# Fitting an antibody to 8-oxo-dGTP diphosphatase

The surface this antibody covers on bacterial 8-oxo-dGTP diphosphatase is made of β-strands, a neighboring helix and the C-terminal tail, with hydrophobic and charged side chains side by side. Every structure here is computed, and every verdict on binding comes from a prediction rather than a measurement.

Target sequence: MARSNKPHFHVTAGLLWQSGMVMITKRPEGSHLAGLWEFPGGKQEAGETLEECLEREIKEELGLEVRAEKLLLTVDHEYEDRFISLYFFLCAQLGGEPKPLECEEMRWVRPEDLTQYRFPPPDKKIIERLTMEYWSDGVVE

Starting antibody Fv: VH: QVQLVQSGAEVKKPGASVKVSCKAFGYTFIRYFIHWVRQAPGQGLEWVGWINPNRGTTNYAQKFQGRVTMTRDTSISTAYMELSRLRSDDTAVYYCARTSLLFPFHQIWGQGTMVTVSS VL: DIQMTQSPSSVSASVGDRVTIACRASESVSYDLNWYQQRPGKAPQLLIYAASSLRSGVPSRFSGSGSGTDFTLTINSLQPEDFATYYCQQIWDMPFTFGGGTKLEIK

Computed backbone of the complex, before any changes:
């Protein structure tokens, strides 16, 4: 139950897949948690759904048109100065080629290689799952 | 059609072993984990463990450590679960399921294999 | 191991009724909670994943809610085909334990 004056942020993250690889982005210098890697996404703003938030954020960060399809994992995390609920969605690419418009760097990474990158604490569970399981993106059987 | 087809019913005596097979059809076998779940007559579901068919790695519930072995043969898209030193309380239907922690909506279950342990 | 407790263990209801089934985890599983339907003599079928997301093809009369330790499956306007046993399962940490089940019987 909420009990402090810490703000609570709702943050979306997208699992964008291409050829068995997932997109990660590096936070720019001077930002919160600078230098760490993350999945593309961002903080929900007033008046939008989580899906709308993720679609807006990915377009802003990467210039891609995407559809947020399935909510796969939600993680609650407490930092010293804030609470975070992080929502991981499977995303479908609708068009475009990604460009690093608002991040320091972007990379397509095989899941087994994600352990070579530093991520914020709330990403631990999704990293564990991606590195433990083999799967191919977008396959409908 | 995507499906998992399991081997037929088994009747075993206490102390014996049983090996249940689970053959995958209609998808790339190594892309998904195979989980094993059992259900004693009139009772609930119990997770036994999983196998990663690509790597052959496994994880078992502590209750079954030392008695269960999960293997696979990728050349025939088949997973196996072997349970040793059988007791009467191992009598159950044993299911295999194609599952994913990230994509549970791709889940497919085998039809189940009845294993009866009696003297 | 994370223990999953379902209640009630059984419920009698009539077609058209609203039924609510509870599932409690012994420690937080965040939103990593699945709901299954099992008809007699059949394998379980996934209904709901991620606590509240309906699997494709599942009727909208089914809904899931909750997070952390307390979860609920609700069936609105019960249909004849809904008389079955329902299980929750956490997939947060291994072993991926199930609740004890709730048998839904026709009154």
């Amino acid at each position: 139950m909420a009990r402090s004056n810490k703000p609570h942020f709702h943050v979306t993250a997208g699992l964008l897949w291409q050829s068995g690889m997932v997109m990660i982005t590096k936070r720019p210098e001077g930002s919160h948690l600078a230098g760490l890697w993350e999945f593309p996404g961002g903080k929900q703003e007033a008046g939008e759904t989580l899906e709308e938030c993720l679609e807006r954020e990915i377009k802003e960060e990467l210039g891609l048109e995407v559809r947020a399809e399935k909510l796969l994992l939600t993680v609650d995390h407490e930092y010293e100065d804030r609470f975070i609920s992080l929502y991981f969605f499977l995303c479908a690419q609708l068009g475009g080629e990604p460009k690093p418009l608002e991040c320091e760097e972007m990379r397509w990474v095989r899941p087994e290689d994600l352990t070579q990158y530093r991520f914020p604490p709330p990403d631990k569970k999704i990293i564990e799952r991606l590195t433990m399981e083999y799967w191919s993106d977008g396959v409908v059987e | 059609q995507v499906q998992l087809v399991q081997s037929g019913a088994e009747v075993k005596k206490p102390g014996a072993s049983v090996k249940v097979s689970c053959k995958a059809f209609g998808y790339t076998f190594i892309r998904y984990f195979i989980h094993w779940v059992r259900q004693a007559p009139g009772q609930g579901l119990e997770w036994v463990g999983w196998i990663n068919p690509n790597r052959g790695t496994t994880n078992y519930a502590q209750k079954f450590q030392g008695r269960v072995t999960m293997t696979r043969d990728t050349s025939i898209s088949t997973a196996y679960m072997e349970l040793s030193r059988l007791r009467s309380d191992d009598t159950a239907v044993y299911y295999c399921a194609r599952t994913s922690l990230l994509f549970p909506f791709h889940q497919i279950w085998g039809q189940g294999t009845m294993v009866t342990v009696s003297s | 191991d994370i223990q999953m407790t379902q209640s009630p263990s059984s419920v009698s209801a009539s077609v058209g009724d609203r039924v609510t089934i509870a599932c409690r985890a012994s420690e937080s599983v965040s939103y990593d909670l699945n709901w299954y339907q099992q008809r007699p003599g059949k394998a379980p079928q996934l209904l709901i994943y991620a606590a509240s997301s309906l699997r494709s093809g599942v009727p909208s009369r089914f809904s899931g809610s909750g997070s952390g330790t307390d979860f609920t499956l609700t069936i609105n306007s019960l249909q004849p085909e809904d008389f079955a046993t329902y299980y929750c399962q956490q997939i947060w940490d291994m072993p991926f334990t199930f609740g004890g089940g709730t048998k839904l019987e026709i009154k």

Heavy- and light-chain residues carry the prefixes H: and L:, while target residues have none. Numbering is sequential along each chain. Each candidate is built on and compared with the working design, the best so far.

## 1. H:R31→Q and H:L101→Q

H:R31, in CDR-H1, rests against Y134 and hydrogen-bonds to S136. H:L101, in CDR-H3, touches R129 and E133, and its backbone hydrogen-bonds to E133.

Predicted binding is weaker, so the starting design stays. The variant cannot be placed reliably on the target, leaving no contacts to explain why.

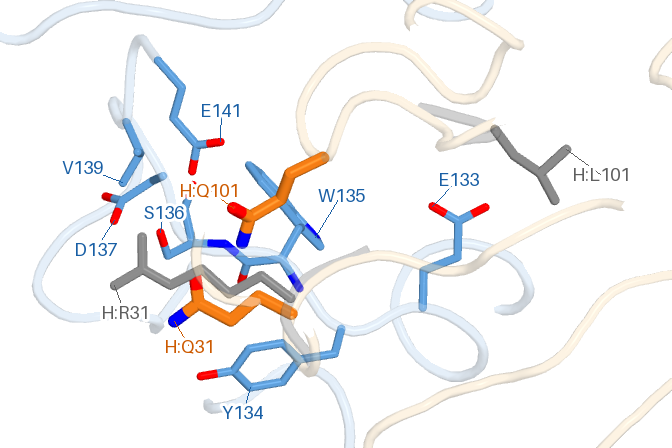
H:L101→Q and H:R31→Q laid onto the earlier pose near E133, Y134 and S136, with old side chains gray, new ones orange and target residues blue. Dashes in these pictures mark polar contacts in a single prediction; the discussion ignores those that don't recur across predictions.

## 2. H:L101→N and H:F103→I

Both mutations fall in CDR-H3, where H:L101 meets R129 and E133, and H:F103 lies against hydrophobic L72, L90 and W135.

The calculation disfavors the pair, which is set aside. Its pose is too uncertain to interpret, though both polar replacements of H:L101 belong to disfavored candidates, hinting that leucine suits this spot.

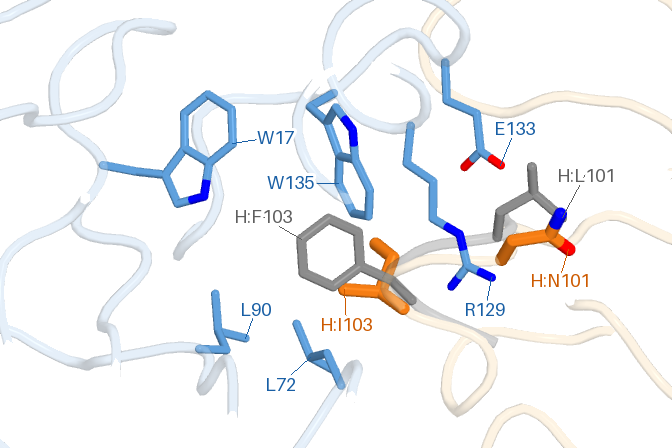
H:F103→I and H:L101→N with L72, L90, R129, E133 and W135.

## 3. H:R31→F and H:S100→R

H:R31 contacts Y134 and S136 in the tail. In CDR-H3, the small H:S100 hydrogen-bonds to E133.

Predicted binding is far stronger, and this becomes the working design. H:F31 lies along Y134, S136, G138 and V139. H:R100 forms a salt bridge with E133, touches W135 and V139, and hydrogen-bonds to the Y134 backbone. Broader coverage of the tail probably helps, although this candidate cannot divide the credit.

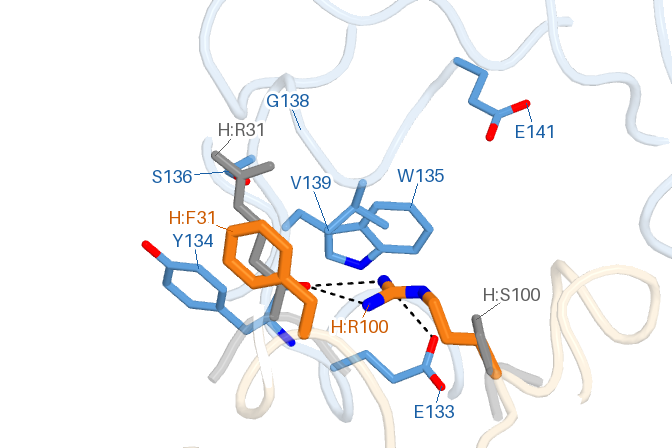
H:R31→F and H:S100→R with E133, Y134, W135 and V139.

## 4. H:N54→Y and H:R100→S

H:N54, in CDR-H2, now touches Y134, while H:R100 engages E133, Y134, W135 and V139.

These mutations are expected to reduce affinity and are dropped. H:Y54 finds no stable contact, and H:S100 offers only a hydrogen bond to E133. Serine seems too short to span the tail as arginine does, but the tyrosine may also contribute.

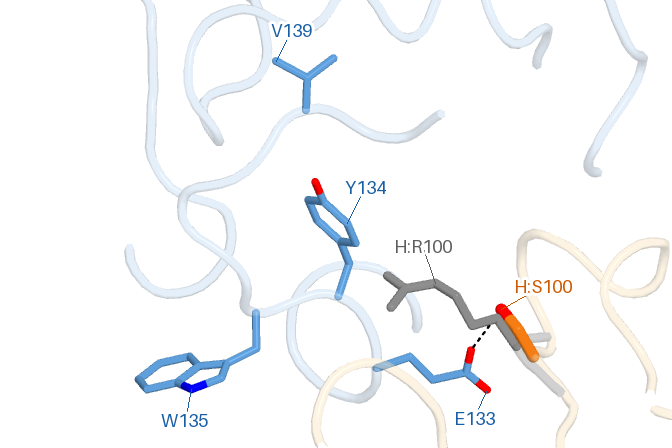
H:R100→S with E133, Y134, W135 and V139.

## 5. H:F31→R and H:N54→Y

H:F31 covers Y134, S136, G138 and V139, and H:N54 also leans on Y134.

The combination is predicted to be neutral, leaving the working design unchanged. H:R31 touches Y134 and V139 and forms a salt bridge with E141, while H:Y54 meets Y134. Since the tyrosine is tolerated here, losing H:R100 is the likelier cause of the previous result.

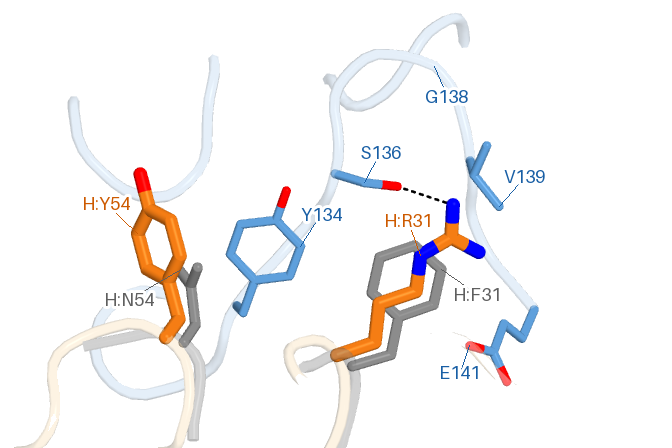
H:F31→R and H:N54→Y with Y134, V139 and E141.

## 6. H:F33→D

The ring of H:F33, in CDR-H1, sits against M132 and E133, where the helix gives way to the tail.

Aspartate is predicted to be beneficial and is carried forward. Its own contacts do not explain this, because H:D33 puts a negative charge beside the negative E133. Adjustments elsewhere may compensate: L:M94 reaches M132, H:I30 reaches Y134 and H:L101 regains its packing against E133, although other contacts disappear.

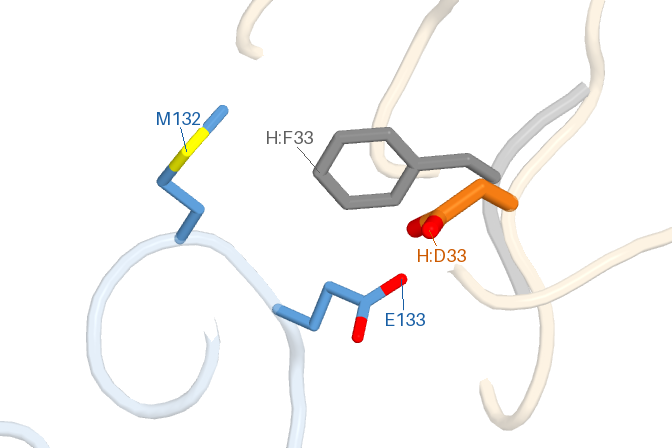
H:F33→D with M132 and E133.

## 7. L:I91→N

L:I91, in CDR-L3, hydrogen-bonds to R129 through its backbone.

Predicted binding is about the same, so isoleucine stays. L:N91 makes the same bond, which plausibly explains the tolerance: a main-chain interaction can survive a change of side chain.

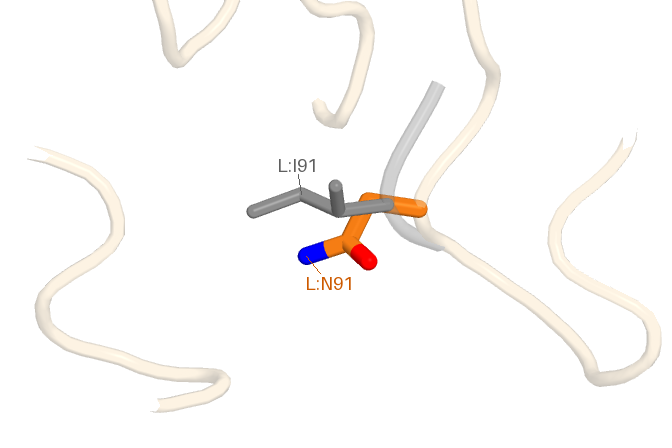
L:I91→N, with no target residue near enough to be drawn.

## 8. H:F31→R and L:Y31→R

H:F31 touches Y134, G138 and V139. Over on the strands, L:Y31 of CDR-L1 rests on T74.

The calculation favors this pair, and both enter the working design. H:R31 retains only Y134, while L:R31 keeps T74 and adds a salt bridge with D76. That charge pairing is a plausible reason, given that H:F31→R was part of a neutral candidate earlier, but neither mutation is tested alone.

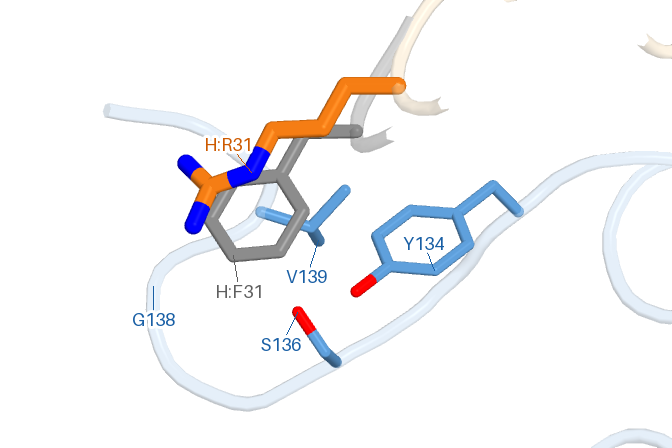
H:F31→R with Y134, S136, G138 and V139.

## 9. H:L102→I and L:I91→Y

H:L102, in CDR-H3, nestles among L72, I126, R129 and W135, where strand, helix and tail converge. The L:I91 backbone bonds to R129.

The mutations are predicted to diminish binding sharply and are discarded. H:I102 touches only L72. L:Y91 preserves its backbone bond, but H:L101 and L:W92 lose contacts with R129. Isoleucine branches closer to the backbone than leucine and may fit poorly, or the bulky tyrosine may displace its neighbors.

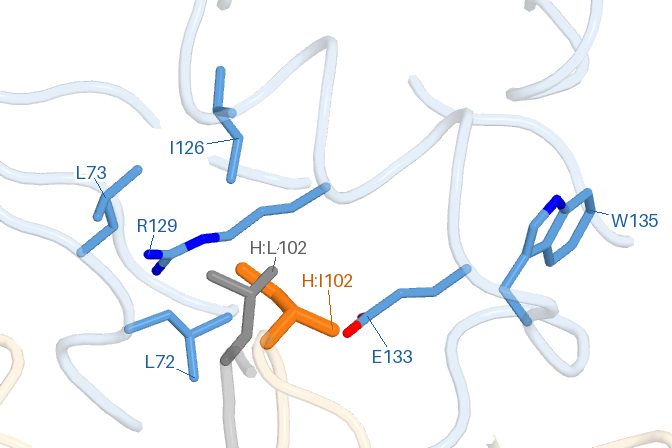
H:L102→I with L72, I126, R129 and W135.

## 10. H:R100→I and L:R31→L

At this stage H:R100 hydrogen-bonds to the Y134 backbone, and L:R31 touches T74 and pairs with D76.

Predicted binding is much weaker, so both arginines remain. H:I100 only grazes E133 and W135, and L:L31 keeps T74 without the salt bridge. Hydrocarbon side chains cannot replace either polar interaction, which probably accounts for the decline.

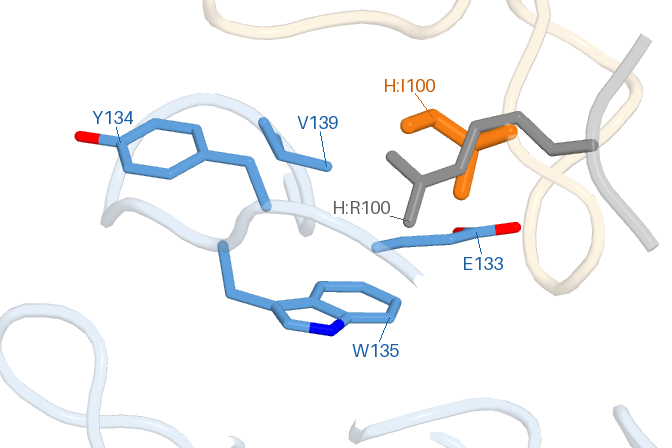
H:R100→I with E133, Y134, W135 and V139.

## 11. H:F103→V and H:F105→E

In CDR-H3, H:F103 contacts L72, W135 and V140, while H:F105 lies against K70.

This candidate is expected to enhance affinity and takes over as the working design. H:V103 touches K70 and V140, and H:E105 forms a salt bridge with K70. Elsewhere, H:R31 pairs with D137. A carboxylate may suit the lysine better than a ring does, though the smaller valine could matter too.

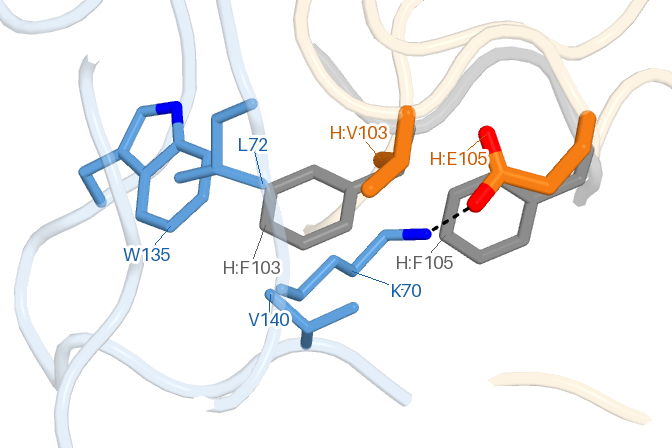
H:F103→V and H:F105→E with K70, L72, W135 and V140.

## 12. H:I30→W and H:L102→M

H:I30, in CDR-H1, touches Y134. H:L102 is surrounded by L72, L73, I126, R129 and W135.

The calculation shows no real preference, and the working design stands. H:W30 still meets Y134, and H:M102 keeps all of leucine's partners except L73. Flexible methionine appears able to fill much the same space.

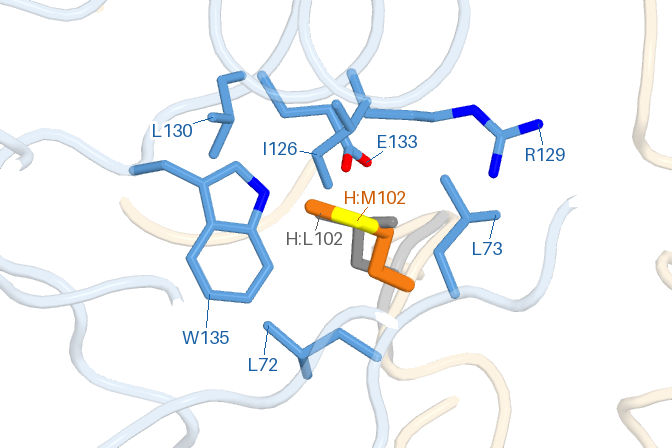
H:L102→M with L72, L73, I126, R129 and W135.

## 13. H:R100→N and L:D32→T

H:R100 now lies against E133 and W135 and hydrogen-bonds to the V139 backbone. L:D32, in CDR-L1, forms a salt bridge with R129.

The pair is predicted to be strongly deleterious and is not kept. H:N100 only hydrogen-bonds to E133, L:T32 just brushes L73, and H:R31 loses its pairing with D137. Shorter reach along the tail and the missing countercharge for R129 could each contribute.

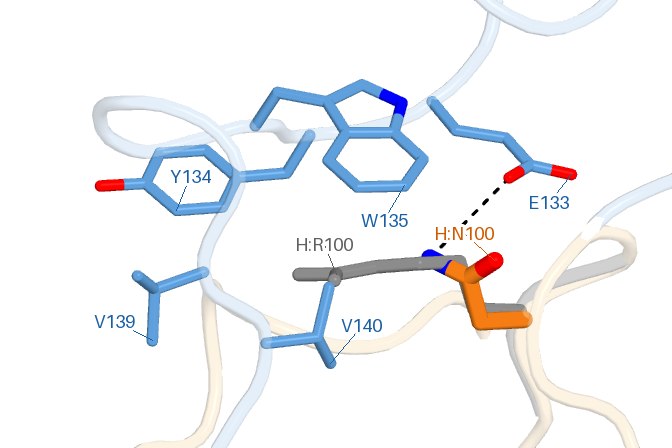
H:R100→N with E133, W135 and V139.

## 14. H:H106→F

H:H106, in CDR-H3, rests on V140 and hydrogen-bonds to the backbone of E141, the target's last residue.

Phenylalanine is expected to reduce affinity greatly, so histidine stays. No dependable pose emerges to show why. One possibility is the hydrogen bond, which a phenyl ring cannot supply.

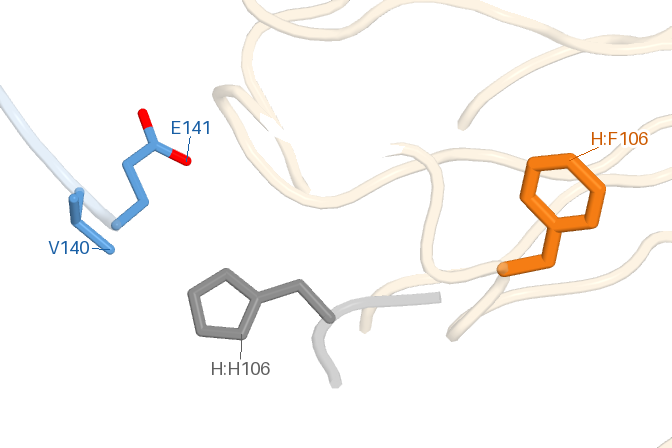
H:H106→F laid onto the earlier pose beside V140 and E141.

## The resulting design

Candidate 11 is the best overall, with predicted binding far stronger than the start's and a confidently modelled interface. It carries H:F33→D, H:S100→R, H:F103→V, H:F105→E and L:Y31→R.

Final sequence: VH: QVQLVQSGAEVKKPGASVKVSCKAFGYTFIRYDIHWVRQAPGQGLEWVGWINPNRGTTNYAQKFQGRVTMTRDTSISTAYMELSRLRSDDTAVYYCARTRLLVPEHQIWGQGTMVTVSS VL: DIQMTQSPSSVSASVGDRVTIACRASESVSRDLNWYQQRPGKAPQLLIYAASSLRSGVPSRFSGSGSGTDFTLTINSLQPEDFATYYCQQIWDMPFTFGGGTKLEIK

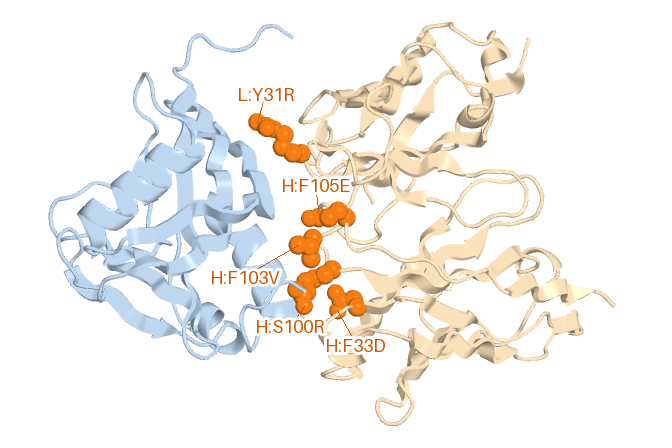
The whole final complex, with the target pale blue, the antibody pale orange and side chains that differ from the start as orange spheres.

## What this target wants from a binder

The predictions favor a hydrophobic center surrounded by well-placed polar groups, though most of the evidence comes from paired mutations. CDR-H3 supplies the center, with leucine at H:101 against R129 and E133, and leucine or methionine at H:102 among L72, I126 and W135. Along the tail, the favored residues are a long, positive arginine at H:100 and a hydrogen-bonding histidine at H:106.

On the strands and helix, favored designs match charges: H:E105 with K70, L:R31 with D76 and L:D32 with R129. Valine serves at H:103 alongside H:E105. Aspartate is preferred to phenylalanine at H:33 despite nearby E133, so charge matching is not the whole story. H:30, H:31 and H:54 allow some variation, and L:91 accepts asparagine.

The calculations argue most directly against phenylalanine at H:106. They also disfavor candidates that shorten H:100, make H:101 polar, combine isoleucine at H:102 with tyrosine at L:91, or remove the charge from L:31 or L:32.